The target is a MIP18 family-like domain-containing protein from Sulfurihydrogenibium.

Target sequence: MVQKIYEIMKDIYDPEIPLNFVDLGLIKSITLNGNEVNIVMTLTSPECPLKDVIVQNIQNRILSEIENVEKVNIYFDFTKVWTASDISKEGREKLKKLGWNL

Starting antibody Fv, numbered sequentially along VH and VL: VH: QVKLVESGGGVVQPGRSLRLSCEASGFSVRDYSMHWVRQAPGKGLEWVAVIWRAADITYYADSVKGRFTISRDNSKNTVFMQMDSLRAEDTAVYYCHRGNHGLGIGFDYWGQGTLVTVSS VL: DIQMTQSPSTLSASVGDRVTITCRASQSISNYLAWYQQKAGKAPKLLIYKASNLYSGVPSRFSGSGSETDFTLTISSLQPDDVATYYCQQSYSSPRTFGQGTKVEIK

In silico complex, binder last:
């Protein structure tokens, strides 16, 4: 279940570069409480104007793709500031193959 | 109020360098992907380069790759483009733009641009 | 890179005519297409975003339609103020490529 949710998150991309939210290092934890999914995540900036759009997209994807989930809760944790070092090795390799300079 | 002001253009000979600046106000350049677009006299719009909003991750059009470098200074709220090994075909008005956060809004704010003329 | 092909290159019409401009993407871009108007000697202005949404301050005679690969900009009743070059642009991925432009003239 949790692993399947991570795979769904790997298919949700940044709107400007071809990196998913897992490769961006945005996902801190995914846990289950009965039929409810709890996701703790960050963003590249706490002032991101797209917070609500991001939340709804994640919720809609998980609810549509996993039958046993009734609710998806997204909690933002900005106690550690995101930096480019949080991008996964796999994410950096994907960008380089597509011609991006890191 | 969102505003973009391009500067640093001028007349130079082929093979020389120029540095363009884009001063932004009304938003922080660290929070938006920033782009350069150019338009040669009498020609269409050509996308040139991007620097991603969260890190110095960049991408360039093939026509400028290896010659142009986009950068920014968040403390000055300014985006730069270093243009080396300039060619006649680089003659254009250069515009900077902020990106959007995936809403598909396009480039909604345009400055006056800065003219680069490369001629012998 | 996603190529954007506009047609026609030049369009001549009378005031009051319905004008259509098409834009085709080399691959699906969902609805992430913008249209711009550029008058001679001026910077472009955004007209339409997300294929069909009218940007603030744009006259209602402008509209956009389409999805995936085929898109249309329509001017329902051409006015003298609409003489300009029109560009489409995909905002699906970088590089955010533009169409070649369509110049609209009055007969």
């Amino acid at each position: 279940m949790v692993q399947k949710i991570y795979e769904i998150m790997k298919d949700i991309y940044d709107p400007e570069i071809p990196l998913n939210f897992v490769d961006l290092g945005l996902i801190k934890s995914i846990t289950l409480n009965g039929n409810e999914v709890n996701i703790v995540m960050t963003l590249t900036s706490p002032e991101c104007p797209l917070k609500d759009v991001i939340v709804q997209n994640i919720q809609n994807r998980i609810l549509s793709e996993i039958e046993n989930v009734e609710k998806v809760n997204i909690y933002f944790d900005f106690t550690k500031v995101w930096t480019a070092s949080d991008i996964s090795k796999e994410g950096r390799e994907k960008l380089k193959k597509l011609g991006w300079n890191l | 109020q969102v505003k973009l002001v391009e500067s640093g253009g001028g007349v130079v000979q082929p093979g020389r360098s120029l540095r363009l600046s884009c001063e932004a106000s009304g938003f922080s350049v660290r929070d938006y992907s920033m782009h350069w677009v150019r338009q040669a006299p009498g020609k269409g719009l050509e996308w040139v380069a991007v620097i991603w909003r969260a890190a110095d991750i960049t991408y360039y059009a093939d026509s400028v790759k290896g010659r142009f470098t986009i950068s920014r200074d968040n403390s000055k709220n300014t985006v730069f483009m270093q243009m080396d090994s300039l060619r006649a075909e680089d003659t254009a008005v250069y515009y900077c733009h902020r990106g959007n956060h995936g809403l598909g809004i396009g480039f909604d704010y345009w400055g006056q641009g800065t003219l680069v003329t490369v001629s012998s | 890179d996603i190529q954007m092909t506009q047609s026609p290159s030049t369009l001549s019409a009378s005031v009051g005519d319905r004008v259509t401009i098409t834009c085709r993407a080399s691959q699906s871009i969902s609805n992430y297409l913008a249209w711009y108007q550029q008058k001679a000697g001026k910077a472009p202005k955004l007209l339409i975003y997300k294929a069909s949404n009218l940007y603030s301050g744009v006259p209602s005679r402008f509209s956009g339609s389409g999805s995936e690969t085929d898109f249309t900009l329509t001017i329902s009743s051409l006015q003298p103020d609409d003489v300009a070059t029109y560009y489409c642009q995909q905002s699906y991925s970088s590089p955010r490529t533009f169409g070649q432009g369509t110049k609209v003239e009055i007969k």

All structures and binding outcomes here come from computation, not measurement.

The first candidate combined VH W52K and G102W, and the modelled interaction got much weaker. VH Trp52 in CDR-H2 had hydrogen-bonded to the target's Asp14 and nestled against Glu16, Ile17, Leu24, Thr44 and Trp82, while VH Gly102 in CDR-H3 only grazed target Pro15. The complex could no longer be placed reliably, perhaps because a slender lysine cannot replace a broad ring.

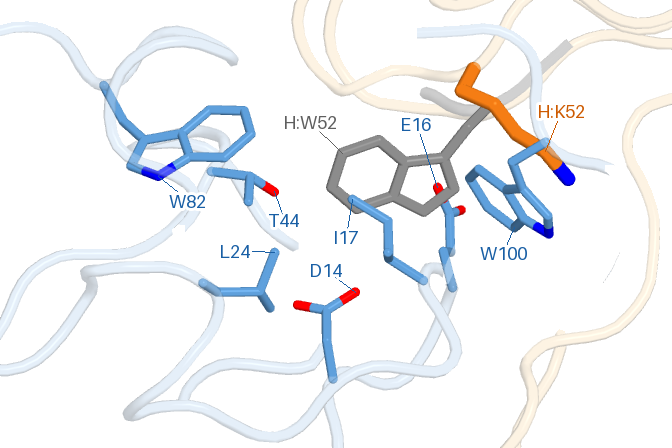
VH W52K near target Asp14, Ile17 and Trp82, with the old side chain gray, the new one orange and target residues blue. Throughout, dashed lines are the polar contacts of just the one model drawn; the discussion ignores those that don't recur across predictions.

VH S33H with H101S was computed to be unfavorable, leaving the binding mode uncertain. VH Ser33 in CDR-H1 had hydrogen-bonded to target Glu16, and VH His101 in CDR-H3 had rested on target Pro49 and Leu50. Histidine may have been too bulky at the first site, or serine too small at the second.

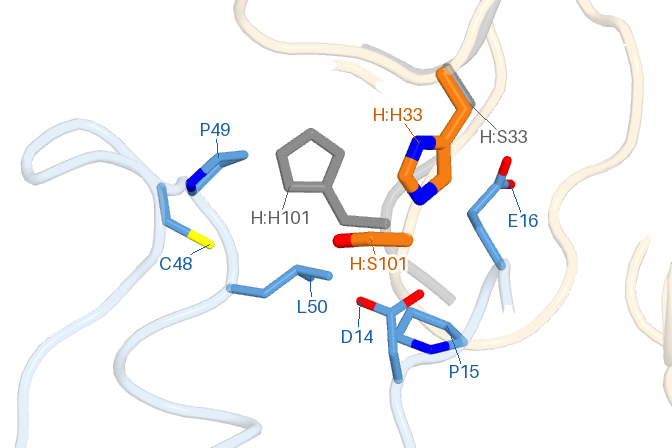
VH S33H and H101S, overlaid on the earlier pose, near target Glu16, Pro49 and Leu50.

With VH A54P and T58V, both in CDR-H2, the modelled interface deteriorated sharply. VH Ala54 had touched target Thr44 and Trp82, and VH Thr58 had formed a backbone-to-backbone hydrogen bond with target Asn101. No dependable structure emerged. Valine retains the backbone atoms for that bond, but proline could have distorted the loop.

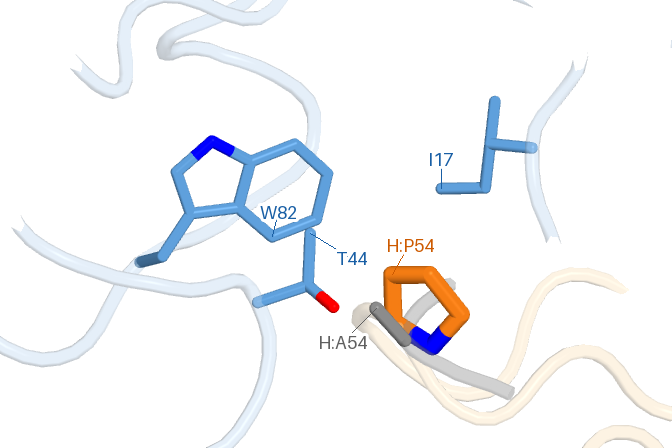
VH A54P beside target Ile17, Thr44 and Trp82.

Another pair at those positions, VH A54E and T58W, was disfavored by the calculation. The new arrangement was unresolved. A charge may have been unwelcome beside target Trp82, or a large ring may have disturbed the backbone pairing with target Asn101.

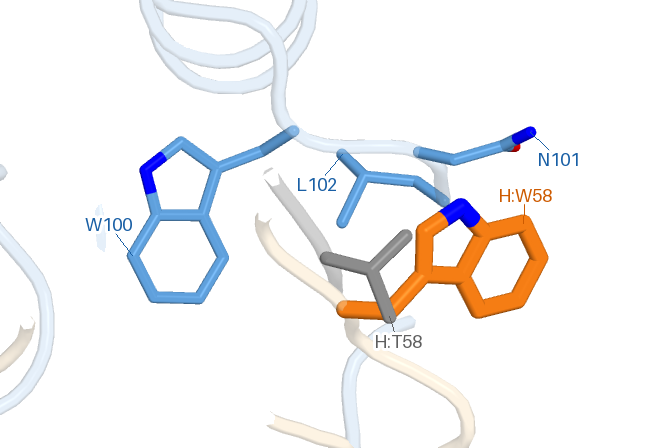
VH T58W beside target Trp100, Asn101 and Leu102.

VH Y59F came together with VL S94L, and the modelled interaction got much stronger. In CDR-H2, VH Phe59 lay against target Gly99 and Trp100 just as tyrosine had, and in CDR-L3, VL Leu94 took over serine's contact with the same tryptophan. Both mutations removed a hydroxyl, plausibly giving its ring a more hydrophobic setting, though their contributions could not be separated. This candidate became the current lead.

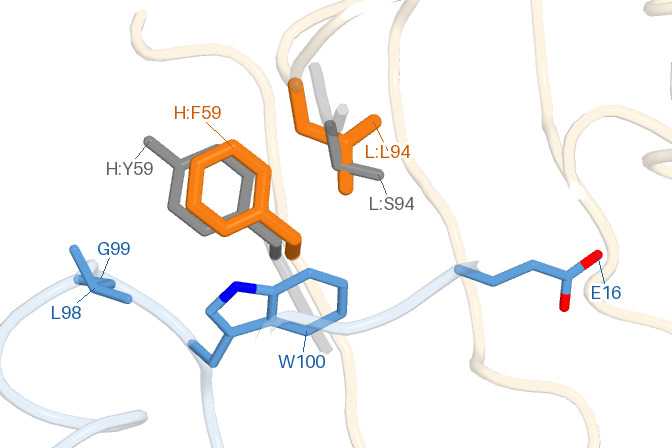
VH Y59F and VL S94L around target Gly99 and Trp100.

The CDR-H1 mutations VH Y32F and S33T were strongly disfavored by the calculation. VH Tyr32 had made no consistent target contact, and threonine retains the hydroxyl that VH Ser33 offered to target Glu16. The earlier contacts did not explain why such conservative changes left the docking uncertain.

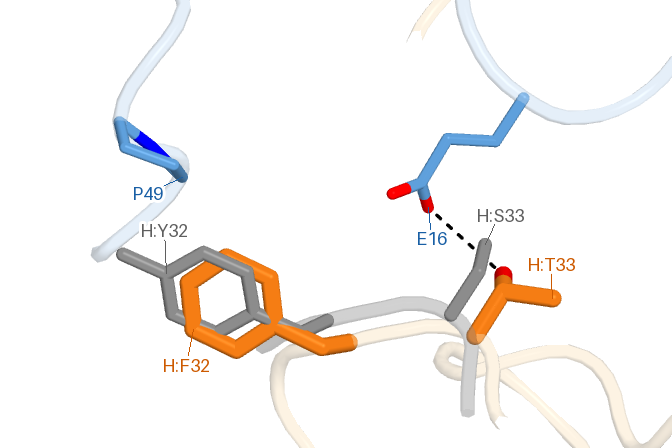
VH Y32F and S33T near target Glu16 and Pro49.

When VH S33T was paired with A54G, the modelled interface improved. VH Thr33 kept the hydrogen bond to target Glu16, while VH Gly54 only brushed target Thr44 and Trp82. VH Trp52 also gained contact with Glu16, so losing the alanine methyl may have let the loop settle differently. Threonine was evidently tolerated in this setting, and both mutations joined the current lead.

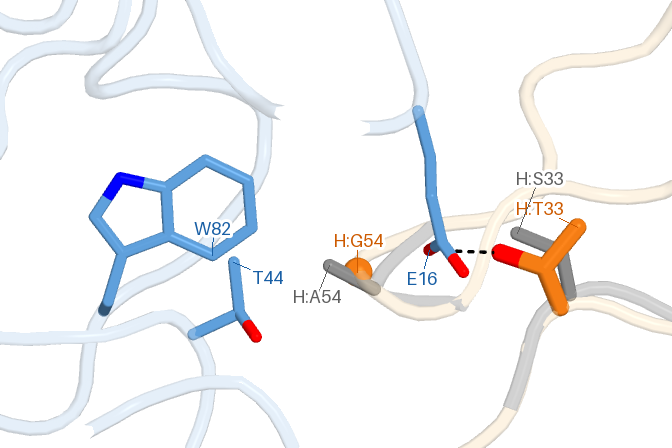
VH S33T and A54G with target Glu16, Thr44 and Trp82.

VH I57F plus the reversion F59Y made the modelled interaction far weaker, with no trustworthy geometry. VH Ile57 in CDR-H2 had touched both Ile17 and Trp100 of the target, and a rigid ring may not have fitted between them. The candidate also restored a hydroxyl near Trp100.

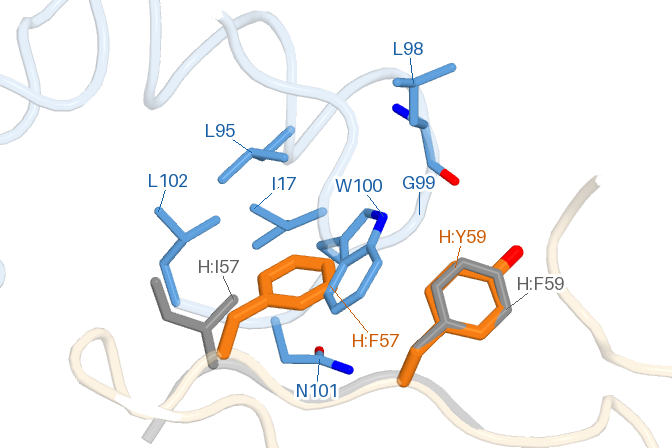
VH I57F and F59Y, overlaid on the earlier pose, near target Ile17, Gly99 and Trp100.

Combining VH T58Q with VL L94N was computed to be highly unfavorable. The calculation could not settle on a complex. Asparagine put a polar amide where VL Leu94 had covered target Trp100, a likely cost, although glutamine might also have upset the backbone bond to target Asn101.

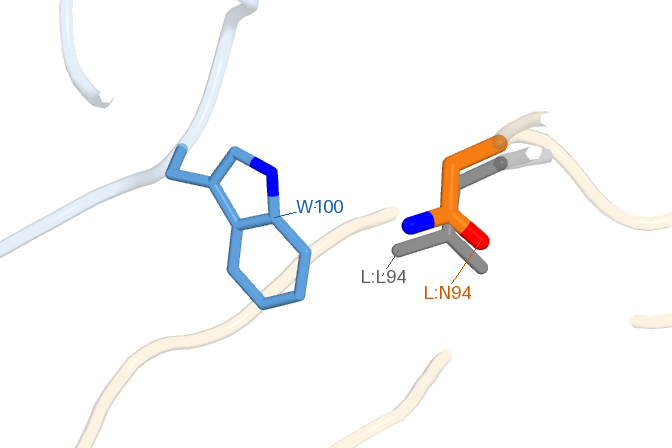
VL L94N, overlaid on the earlier pose, beside target Trp100.

The next candidate carried VH W52V and T58Q, and the modelled interface deteriorated badly. Its placement was unreliable. Valine is hydrophobic but probably far too short to span the target surface from Asp14 to Trp82 as VH Trp52 had, and the glutamine remained a second suspect.

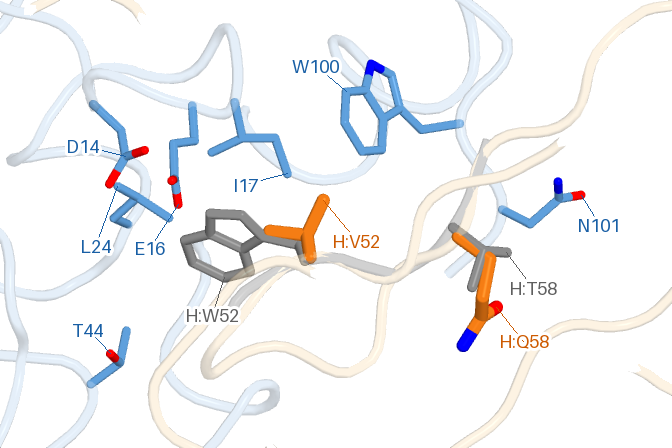
VH W52V and T58Q, overlaid on the earlier pose, near target Asp14, Trp82's neighbor in the site Thr44, and Asn101.

For VH R30S and F59T, the modelled interaction got much weaker and the binding mode became unclear. VH Arg30 in CDR-H1 had only skimmed target Ser45. The likelier loss was VH Phe59, since small, polar threonine could cover little of target Gly99 and Trp100.

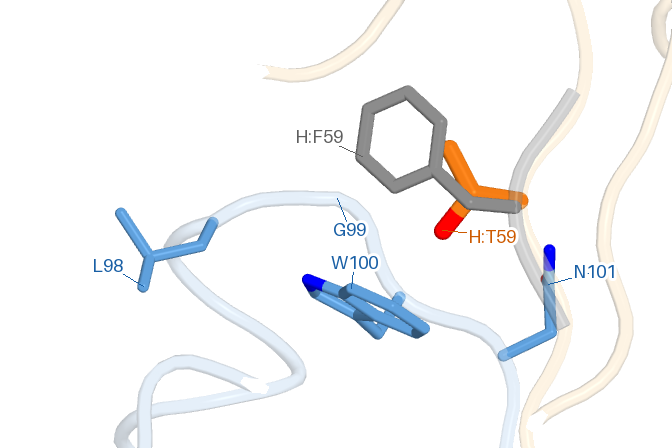
VH F59T, overlaid on the earlier pose, beside target Gly99 and Trp100.

VH D31N with F59L left the modelled interface essentially unchanged. In CDR-H1, VH Asn31 preserved aspartate's hydrogen bond to target Ser45 and its contact with Glu47, while VH Leu59 still met target Gly99 and Trp100. Apparently neither the charge at 31 nor aromaticity at 59 was essential. The current lead stayed in place.

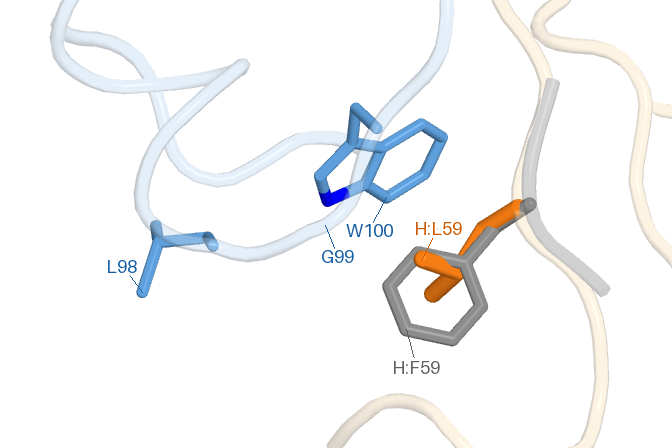
VH F59L beside target Leu98, Gly99 and Trp100.

The calculation heavily disfavored VH G54L with L103A and produced no convincing complex. VH Leu103 in CDR-H3 had been only in light contact with target Pro15. Leucine at VH 54 may have crowded target Thr44 and Trp82, consistent with the earlier proline and glutamate candidates.

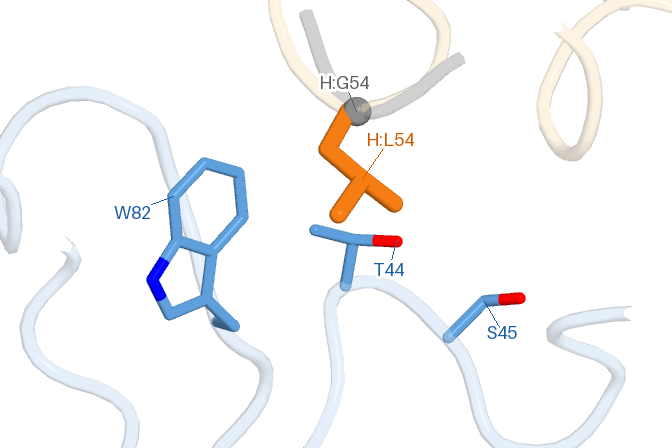
VH G54L, overlaid on the earlier pose, near target Thr44, Ser45 and Trp82.

VH T33R and H101S together were computed to be very unfavorable. VH Thr33 had hydrogen-bonded to target Glu16, while VH His101 by now only grazed target Pro15 and Glu16. Arginine offered a complementary charge, but the docking became uncertain, perhaps because it was too long for a site suited to a short hydroxyl.

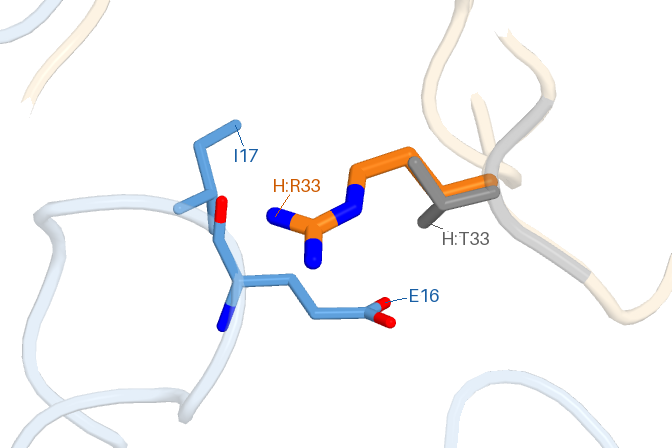
VH T33R, overlaid on the earlier pose, beside target Glu16 and Ile17.

After VH D31L and A55V, the modelled interface deteriorated severely and could not be reliably defined. Unlike aspartate or asparagine, a leucine side chain cannot hydrogen-bond to target Ser45. Branched valine may also have pressed too hard on target Trp82, where VH Ala55 in CDR-H2 had rested.

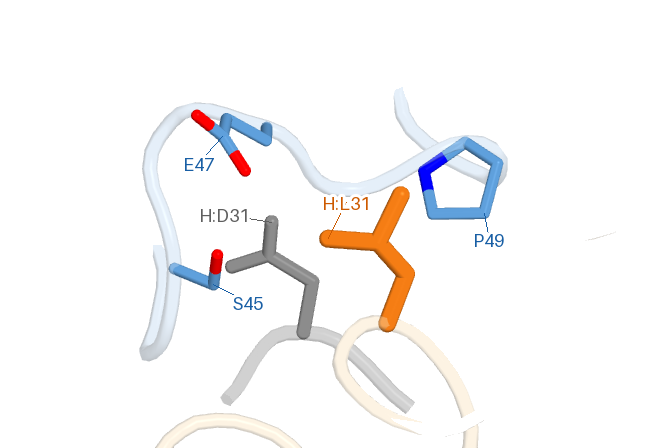
VH D31L beside target Ser45, Glu47 and Pro49.

Introducing VH F59D and H101R made the modelled interaction much weaker, with no credible arrangement. Aspartate brought a charge to the hydrophobic contact with target Trp100. Any attraction between the new arginine and nearby target Glu16 was evidently not enough to compensate.

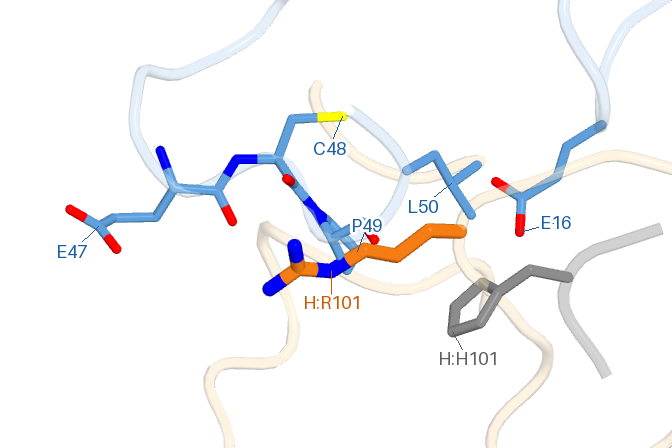
VH H101R, overlaid on the earlier pose, near target Glu16, Glu47 and Leu50.

The reversion VH T33S, together with R53Y, was strongly disfavored by the calculation. VH Ser33 still hydrogen-bonded to target Glu16. VH Arg53 in CDR-H2, however, had formed salt bridges with target Asp14 and Glu16 and leaned on Leu50, whereas tyrosine managed only a hydrogen bond to Asp14 and contact with Glu16. The antibody shifted, and VH Asp31 and Tyr32 lost their contacts with target Ser45, Glu47 and Pro49. This suggested that the positive charge had helped anchor the complex.

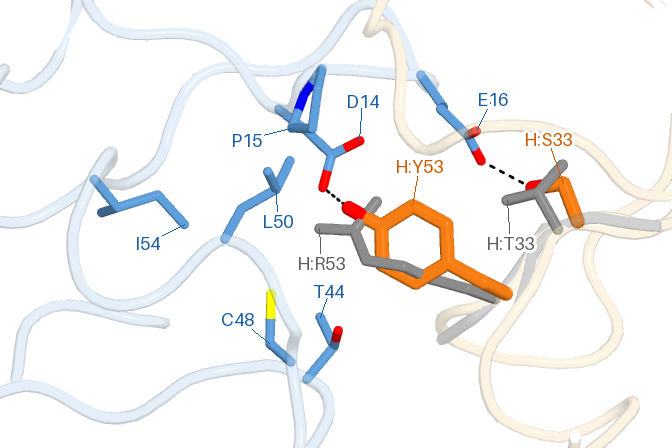
VH R53Y and T33S near target Asp14, Glu16 and Leu50.

With VH F59Q and H101K, the modelled interface deteriorated greatly and its geometry was left in doubt. Glutamine was probably too polar to replace phenylalanine against target Gly99 and Trp100, though the lysine near target Glu16 could have shared the blame.

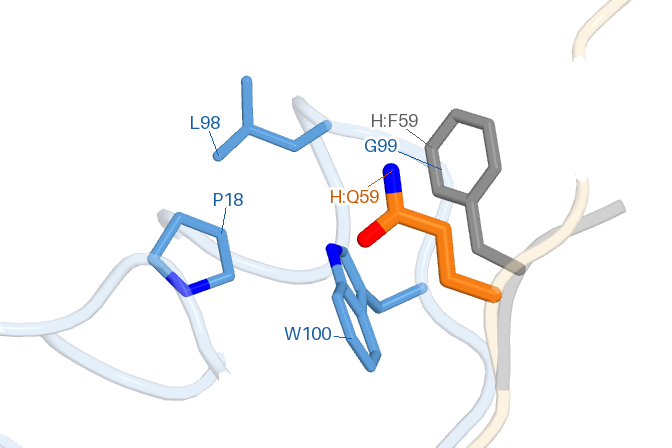
VH F59Q beside target Leu98, Gly99 and Trp100.

The best design overall carried VH S33T, A54G and Y59F with VL S94L. Its modelled interaction was much stronger than the starting antibody's, and its interface was predicted with confidence.

Final sequence: VH: QVKLVESGGGVVQPGRSLRLSCEASGFSVRDYTMHWVRQAPGKGLEWVAVIWRGADITFYADSVKGRFTISRDNSKNTVFMQMDSLRAEDTAVYYCHRGNHGLGIGFDYWGQGTLVTVSS VL: DIQMTQSPSTLSASVGDRVTITCRASQSISNYLAWYQQKAGKAPKLLIYKASNLYSGVPSRFSGSGSETDFTLTISSLQPDDVATYYCQQSYSLPRTFGQGTKVEIK

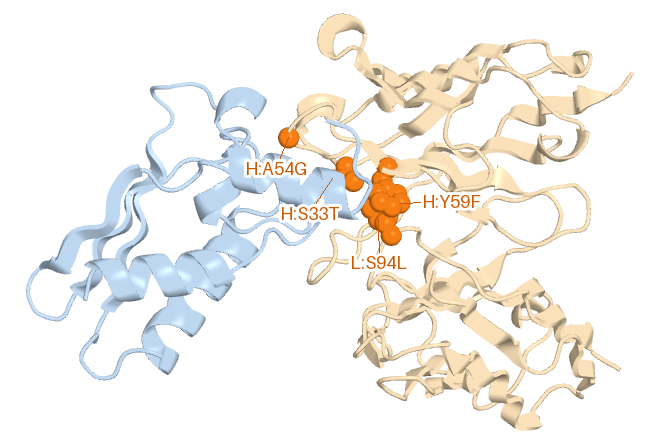
The whole final complex, with the target pale blue, the binder pale orange and side chains that differ from the start as orange spheres.

Since mutations always came in pairs, preferences at single positions remain inferences. The predictions favor a hydrophobic surround for target Trp100, built from VH Val50, VH Ile57, phenylalanine or leucine at VH 59, and VL Leu94, with the VH Thr58 backbone bonded to target Asn101.

Around the target's acidic Asp14 and Glu16, they favor the broad ring of VH Trp52, the positive charge of VH Arg53, and a short hydroxyl at VH 33. Small residues at VH 54 and 55 suit target Trp82, and aspartate or asparagine at VH 31 suits target Ser45.

The changes to avoid, according to the calculations, are small or strongly polar replacements beside target Trp100, added bulk at VH 33, 54, 55 or 57, and loss of VH Trp52 or Arg53. Simply adding positive charge near target Glu16 was never part of a favored candidate.